# Mutational analysis of a minibinder against an anti-sigma factor antagonist

The target was an anti-sigma factor antagonist from Paracoccaceae bacterium.

Target sequence: MDINATKEGNILISKPLGRLDGTNSRDFEENLKSQLNDDIQNLIIDLEDLVYISSAGLRAILLLAKTLNSKGQKLVLCSLSDQIMEVFEISGFNKVISIHSDRASAISSMG

Starting binder sequence: MTEEEFFEALKAFALAVKYGGFTPEQIREQVREFLERLRGVPRRIKEEAFRRLEGLDDPDFYERLAEILRRVEEEEER

The predicted pose of the binder on its target:
């Protein structure tokens, strides 16, 4: 899966494409962890181009969030489609991880 | 909803409960919400998924959650 991430100041922004599931969630998590350092204080995962997420994908996001939280840093999500938002609402993940309507709102929440 | 689709939703729900830092009362309320959102799913599909949940790693957590799910479902049938 394409796991390219870009930096905007002290924020790492990841925009996964297609599916986040059991076949790629470990690689996704490990790749993003390798890009976190003392200069990166926050992570935004932009879900605009995501069409499917499984429980394994959700677990990867949760574990990334816990890693960041242990350093006093934040993980937020943005740009969820109605389909992906429904998955989050059914599972209750929207009560555990912050969700913003778009990337600009997510960036504003960090500064 | 297929058996596999329901089990995926159940696993996602269980993860949110496991890592969400919720009180027992909050967990019970979230179980009610989850089951209400999926009230159209046949009982046989739900019970099979609860059984599969009990087989996951961390059996103390998943067995307890499955028991809560079954108890709340029985209450909702009244």
């Amino acid at each position: 899966m394409d796991i390219n991430a870009t930096k905007e100041g002290n924020i790492l922004i990841s925009k996964p494409l297609g599916r986040l599931d059991g076949t790629n969630s470990r690689d996704f998590e490990e790749n993003l962890k390798s890009q976190l350092n003392d200069d990166i204080q926050n992570l935004i995962i932009d879900l605009e181009d995501l069409v499917y997420i499984s429980s394994a994908g959700l677990r990867a996001i949760l574990l990334l969030a816990k890693t960041l939280n242990s350093k006093g840093q934040k993980l937020v999500l943005c740009s969820l489609s109605d389909q992906i938002m429904e998955v989050f609402e059914i599972s209750g993940f929207n009560k555990v991880i912050s969700i913003h309507s778009d990337r600009a709102s997510a960036i504003s929440s960090m500064g | 909803m297929t058996e596999e689709e329901f089990f995926e939703a159940l696993k996602a729900f269980a993860l949110a409960v496991k890592y969400g830092g919720f009180t027992p009362e909050q967990i019970r309320e979230q179980v009610r919400e989850f089951l209400e959102r999926l009230r159209g799913v046949p009982r046989r599909i739900k019970e099979e998924a609860f059984r599969r949940l009990e087989g996951l790693d961390d059996p103390d957590f998943y067995e307890r959650l499955a028991e809560i799910l079954r108890r709340v479902e029985e209450e909702e049938e009244r």

All structures and effects on binding were computed predictions, not measurements.

## 1. Candidate A9L, Q30L, L35H

In the starting binder, A9 on helix 1 grazed target I90. On helix 2, Q30 lay against target K95 and L35 made no steady target contact. Judged against this parent, the variant's predicted hold on the target was firmer, and it became the new parent.

L9 packed against target V87 and I90, L30 stayed on K95, and H35 remained uninvolved. Leucine probably covered a hydrophobic patch that alanine could scarcely reach, although no mutation was tested alone.

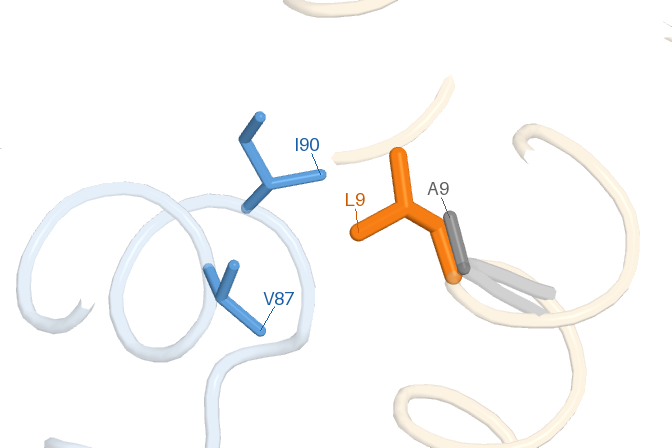
A9L beside target V87 and I90, with the old side chain in gray, the new one in orange and target residues in blue. These views use one predicted model apiece and draw its polar contacts as dashes; the discussion ignores those that don't recur across predictions.

## 2. Candidate E8Q, A12E, L15M

On binder helix 1, E8 hydrogen-bonded to target S55, including its backbone. A12 brushed target S55, L58, S91 and F93, while L15 packed against S55, R59 and F93. Under these mutations, the interface was predicted to become far weaker, and the parent was kept.

The binder could not be placed with confidence. A charge at position 12 may have been costly in such confined, partly hydrophobic surroundings, and Q8 may have accepted hydrogen bonds less well than glutamate.

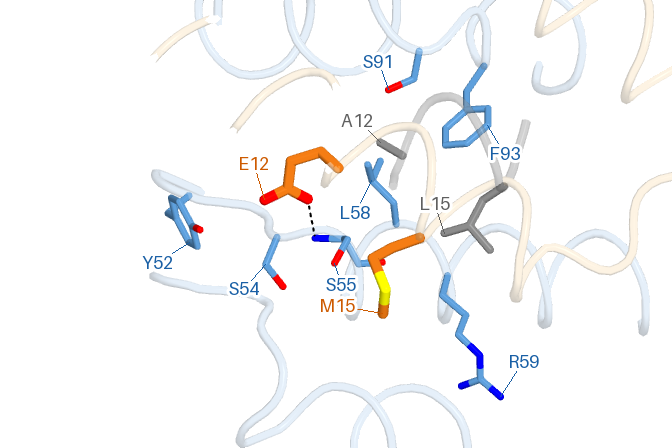
A12E and L15M near target S55, L58, R59, S91 and F93.

## 3. Candidate L9F, L15R, G20L

Binder L9 rested on target V87 and I90, L15 rested on S55, R59 and F93, and the loop residue G20 skimmed V96. Summary for these mutations: a large predicted setback, so none was retained.

The binder docked differently. L20 now met target S55, L58, R59 and L62, while F9 and R15 only grazed K95 and S91, respectively. Repulsion between R15 and target R59 may have disfavored the original arrangement, as may the added bulk at positions 9 and 20.

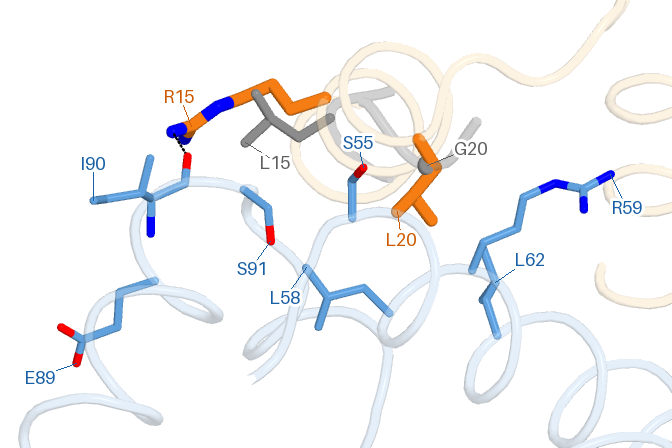
G20L and L15R with target S55, L58, R59, L62 and S91, the old binder laid onto the new pose.

## 4. Candidate K11L, A16I, Y19F

Along binder helix 1, K11 contacted target S55, A16 contacted F93, and Y19 contacted L62 and K66. Judged against the parent, the variant's modelled hold was looser, and it was set aside.

L11 kept target S55 and I16 spread over G92, F93 and V96, but F19 retained only L62. Removing the tyrosine hydroxyl may have cost the K66 contact, and β-branched isoleucine may have suited the helix less well than alanine.

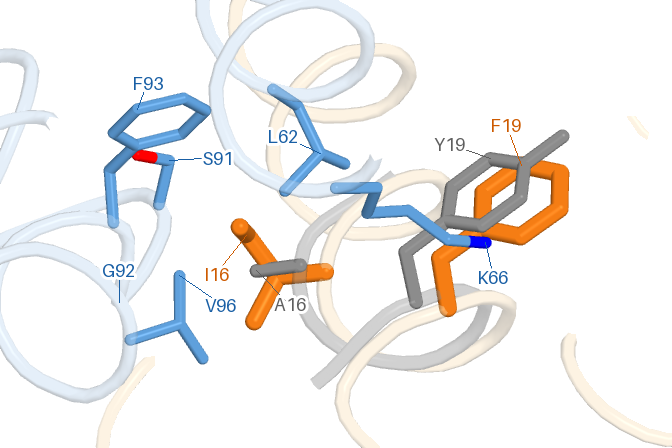
A16I and Y19F near target L62, K66, G92, F93 and V96.

## 5. Candidate E8Y, L15F, F34S

Binder E8 supplied the hydrogen bonds to target S55, L15 lay against S55, R59 and F93, and F34 on helix 2 covered I90. Under these mutations, the computed interface became much weaker, and the parent stood.

No reliable docking emerged. Losing a carboxylate anchor on one helix and a large hydrophobic side chain on the other could explain this, leaving the effect of L15F unresolved.

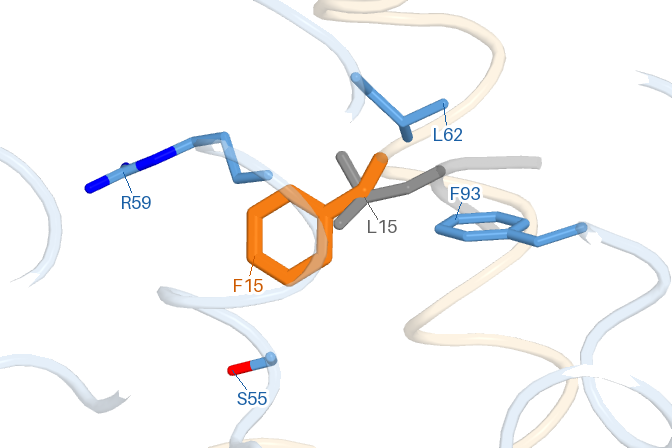
L15F beside target S55, R59, L62 and F93.

## 6. Candidate L9W, A16L, E33V

Binder L9 touched target V87 and I90, A16 touched F93, and E33 formed a salt bridge with K95. Summary for this combination: a major predicted setback, which left the parent unchanged.

The binder's position was uncertain. Tryptophan may have been too large for the V87 and I90 patch, and valine could not pair with the charge of target K95.

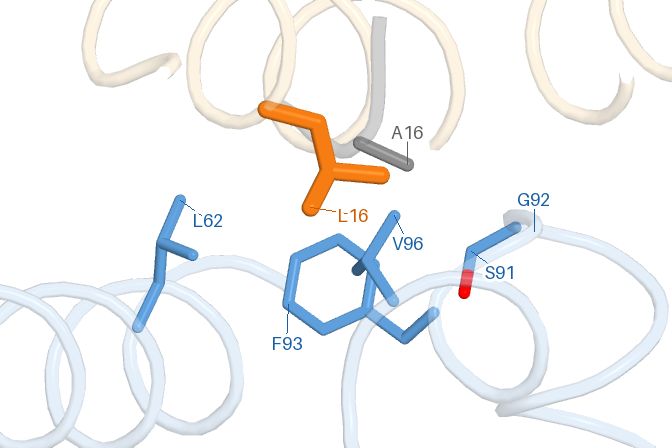
A16L near target G92, F93 and V96.

## 7. Candidate A12V, F13Y

Binder A12 lightly touched target S55, L58, S91 and F93, and its neighbor F13 packed against S91. Judged against the parent, the variant's predicted hold was far looser, and both mutations were dropped.

The modest additions of two methyl groups and a hydroxyl left no dependable docking. This suggested that little room was available here, though either mutation could have been responsible.

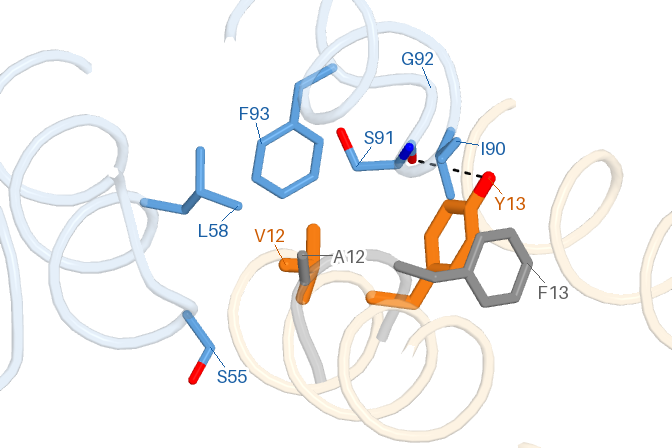
A12V and F13Y near target S55, L58, S91 and F93.

## 8. Candidate A12Q, L15F, R37L

Binder A12 sat close to target S55, L58, S91 and F93, L15 contacted S55, R59 and F93, and R37 on helix 2 lay along E89 and I90. Under these mutations, the interface was predicted to weaken greatly, so the parent was retained.

Q12 pressed on target S55 and L58, F15 kept S55 and R59, and L37 kept only I90. Binder residues 15 and 16 both lost target F93, and Y19 exchanged K66 for L63. Glutamine may have wedged helix 1 away, while leucine removed a positive charge beside target E89.

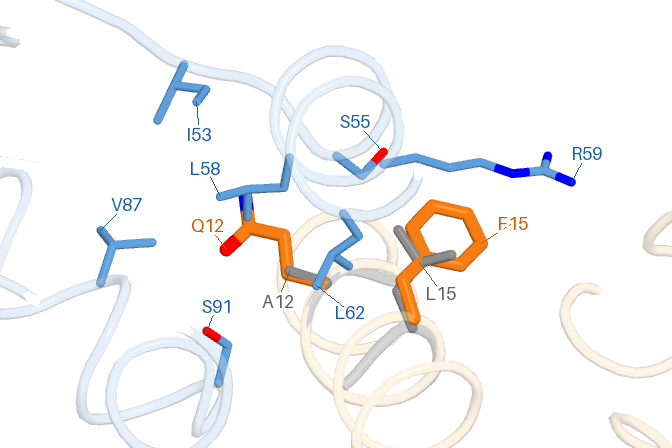
A12Q and L15F near target S55, L58 and R59.

## 9. Candidate A12E, L15F, Y19I

Binder A12 skimmed target S55, L58, S91 and F93, L15 met S55, R59 and F93, and Y19 spanned L62 and K66. Summary for the three mutations: a severe computed setback, with none carried forward.

The complex could not be modelled confidently. Charged, polar and hydrophobic replacements of A12 had all accompanied large losses, pointing to size as the likely problem, although other mutations were always present.

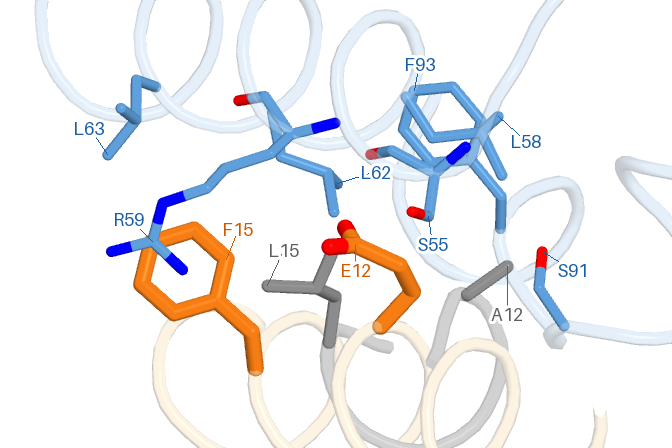
L15F and A12E near target S55, L58, R59, S91 and F93.

## 10. Candidate L15A, R37F

Binder L15 packed against target S55, R59 and F93, and R37 against E89 and I90. Judged against the parent, the variant's expected hold was much looser, and it was discarded.

A15 only brushed target L62 and F93. F37 kept I90 but not E89, and binder L38 lost its contact with I90. Alanine probably left a gap, and phenylalanine offered no charge to complement target E89.

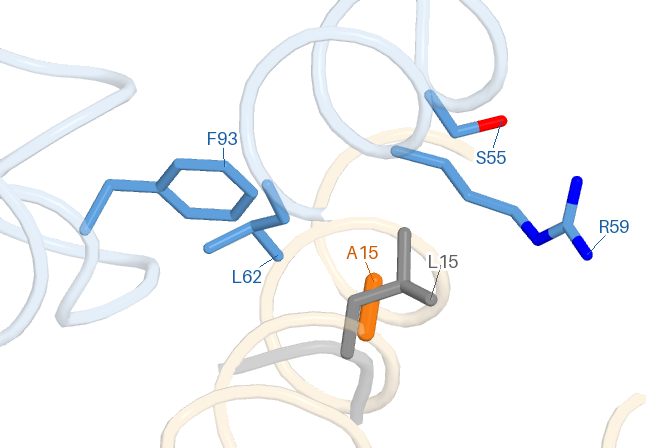
L15A beside target S55, R59, L62 and F93.

## 11. Candidate L9I, Y19V, F22A

Binder L9 contacted target V87 and I90, Y19 contacted L62 and K66, and the loop residue F22 contacted K95 and V96. Under these mutations, the modelled interface became far weaker, and the parent remained.

I9 retained only target I90, V19 only L62, and A22 no steady contact. Binder L15 gained target L62, but this apparently could not offset the shorter reach at three positions.

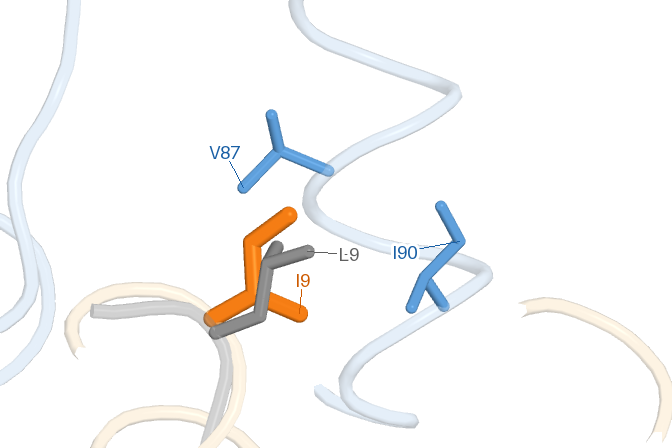
L9I beside target V87 and I90.

## 12. Candidate F6Y, F13L

On binder helix 1, F6 had no steady target contact and F13 lay against target S91. Summary for F6Y and F13L: a predicted improvement, making this candidate the new parent.

Y6 still made no steady contact and L13 still met target S91, so the contacts did not explain the gain. The smaller leucine may have fitted more easily, consistent with the loss seen in the F13Y candidate, but an indirect effect of Y6 could not be excluded.

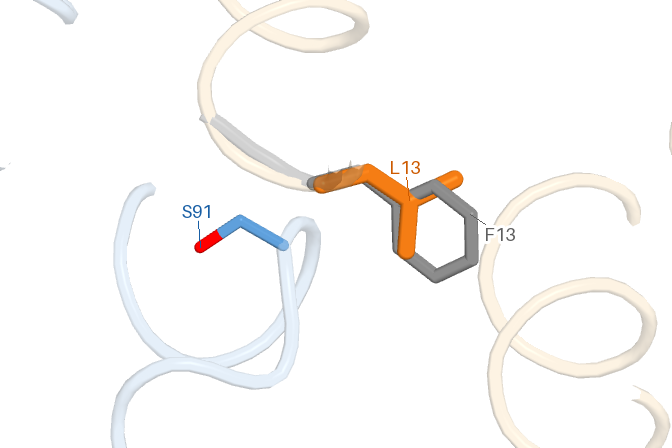
F13L beside target S91.

## 13. Candidate L15Y, A16L

In the new parent, binder L15 packed against target S55, R59 and F93, and A16 against F93. Judged against that parent, the variant's predicted hold was neither firmer nor looser, and it was not adopted.

Y15 kept target S55 and R59, while L16 covered G92, F93 and V96. Binder A12 settled onto target S55 and Y19 gained R59 and L63, but binder L13 lost target S91 and F22 lost K95. Gains and losses appeared to cancel.

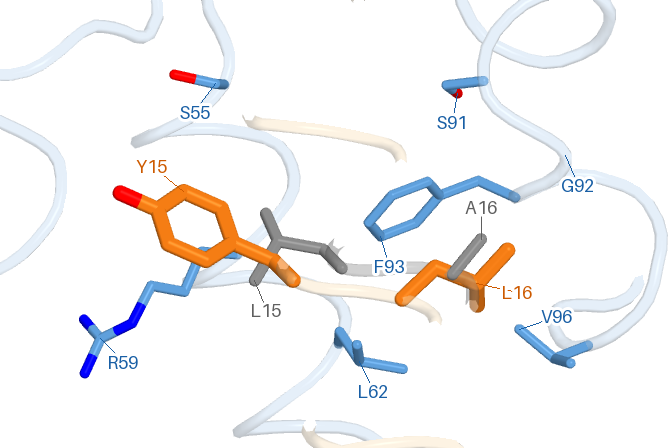
L15Y and A16L near target S55, R59, G92, F93 and V96.

## 14. Candidate L15Y, A16L, P24E

Binder L15 again started from contacts with target S55, R59 and F93, and A16 from F93, while P24 on helix 2 had no steady target partner. Under these mutations, the computed interface became neither stronger nor weaker, and the parent was kept.

The contacts shifted as in candidate 13, and E24 did not engage the target. P24E, the only difference between the two, therefore seemed to matter little.

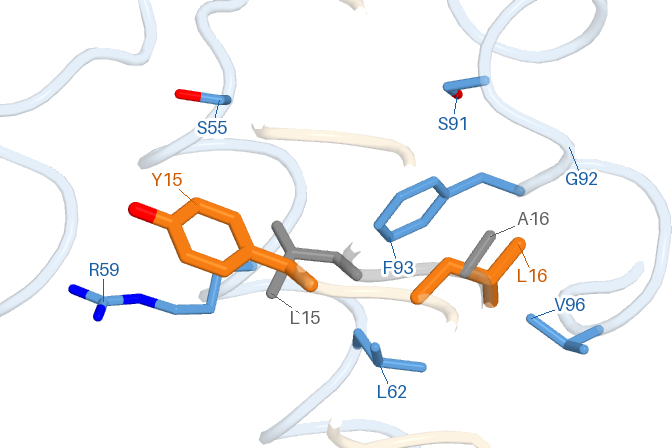
L15Y and A16L with target S55, R59, G92, F93 and V96.

## 15. Candidate A16L, E67R

Binder A16 touched target F93, and E67 on helix 4 made no steady target contact. Summary for A16L and E67R: a neutral change in predicted binding, so neither was kept.

L16 reached target G92, F93 and V96, R67 stayed out of the interface, and binder Y19 gained a backbone hydrogen bond with target K66. However, binder K11, L13 and F22 lost target S55, S91 and K95, respectively. Leucine seemed to fit at the expense of neighboring contacts, and was probably not the main cause of the loss in candidate 6.

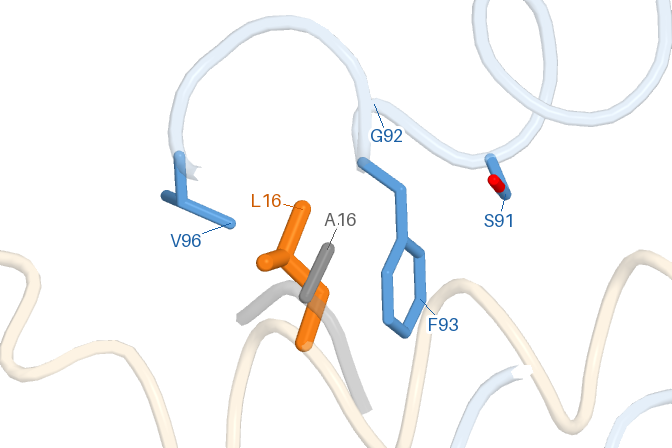
A16L beside target G92, F93 and V96.

## 16. Candidate K11R, A16G, G20A

Binder K11 lay against target S55, A16 lay against F93, and G20 grazed V96. Judged against the parent, the variant's modelled hold was far looser, and it went no further.

R11 only skimmed target S55, and G16 only S91 and F93, while A20 packed against F93 and V96. Binder F22 gained target G92 and L30 moved from K95 to S91, but binder L9 lost target V87 and L13 lost S91. Glycine may have loosened helix 1, and the new methyl group at position 20 may have shifted the fit.

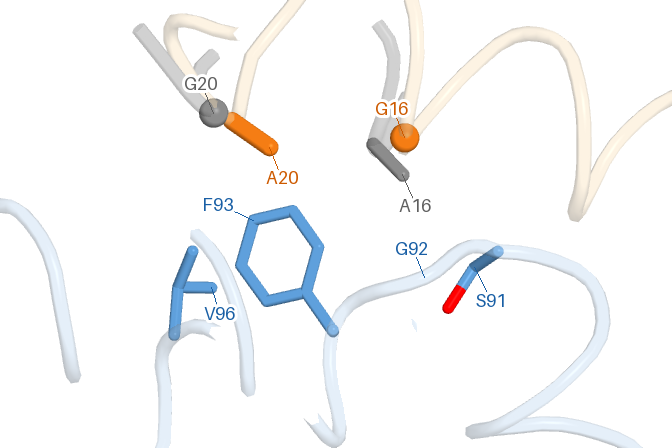
A16G and G20A near target S91, G92, F93 and V96.

## 17. Candidate L9F, F34M

Binder L9 packed against target V87 and I90, and F34 also covered I90. Under these mutations, the interface was predicted to become much weaker, and the parent stayed in place.

F9 kept both partners, whereas M34 made only glancing contact with target I90. Flexible methionine may have covered I90 less well than a ring, although crowding by F9, also present in candidate 3, remained possible.

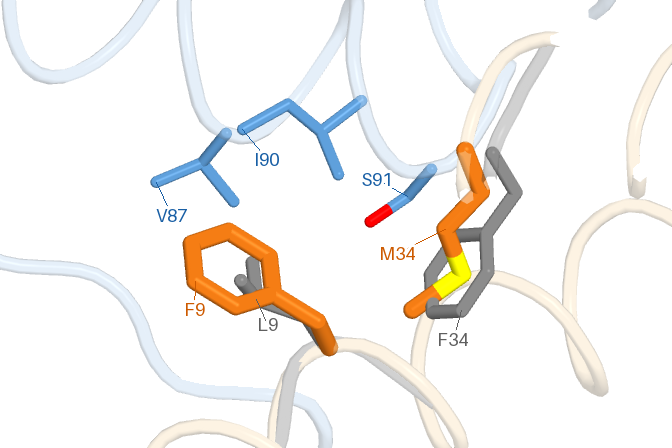
L9F and F34M near target V87, I90 and S91.

## 18. Candidate L15Y, E63R, E67R

Binder L15 contacted target S55, R59 and F93, while E63 and E67 on helix 4 had no steady target partners. Summary for this set: a neutral change in predicted binding, with the parent retained.

Y15 kept target S55 and R59 but lost F93, and binder Y19 gained target L63. Neither new arginine engaged the target. Tyrosine thus appeared tolerated even without A16L, suggesting that aromatic bulk alone did not explain the losses in the L15F candidates.

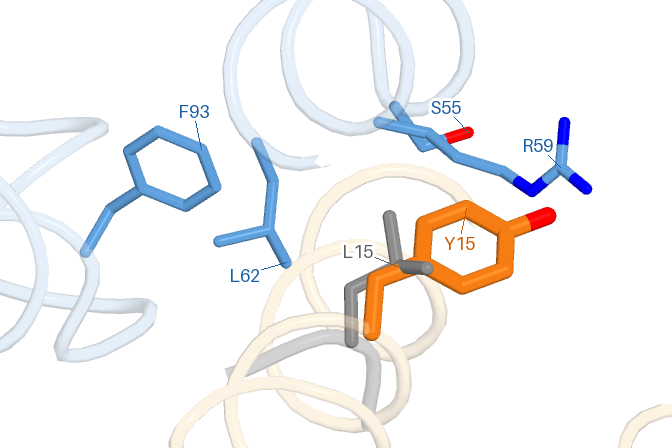
L15Y beside target S55, R59, L62 and F93.

## Final design

Candidate 12 was the best overall, carrying F6Y, A9L, F13L, Q30L and L35H. Its predicted binding was far better than that of the starting design, and its interface was modelled with confidence.

Final binder sequence: MTEEEYFELLKALALAVKYGGFTPEQIRELVREFHERLRGVPRRIKEEAFRRLEGLDDPDFYERLAEILRRVEEEEER

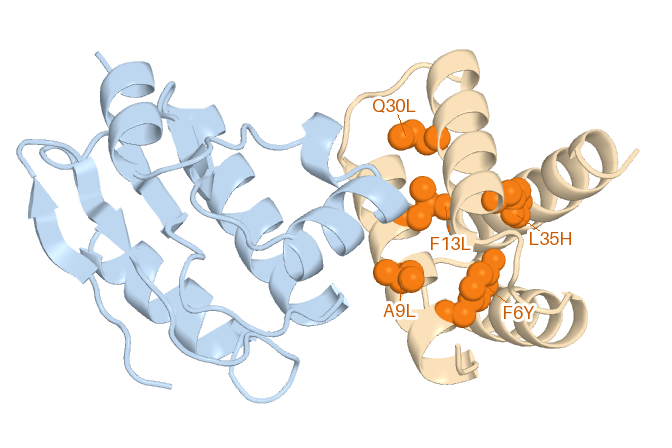
The final complex, with the target in pale blue, the binder in pale orange and side chains that differ from the start as orange spheres.

## What the predictions favored

The predictions favored hydrophobic packing by binder helices 1 and 2, supported by a few polar anchors. Binder L9 covered target V87 and I90, with F34 and L38 also on I90. Binder L13 met target S91, and L15 and A16 met F93. Tyrosine at binder position 19 spanned target L62 and K66, while F22 covered K95 and V96 and L30 lay along K95. Among the polar residues, binder E8 hydrogen-bonded to target S55, K11 rested beside it, and E33 and R37 formed salt bridges with target K95 and E89, respectively.

Binder positions 12 and 20 appeared best left as alanine and glycine. Tyrosine at 15 and leucine at 16 were tolerated without predicted benefit, as were the charge reversals on helix 4. The predictions disfavored candidates that removed the polar anchors, placed aromatic or β-branched residues at 9, put alanine or arginine at 15 or glycine at 16, or trimmed the aromatic side chains at 19, 22 and 34. Because mutations were combined, these individual preferences remained inferences.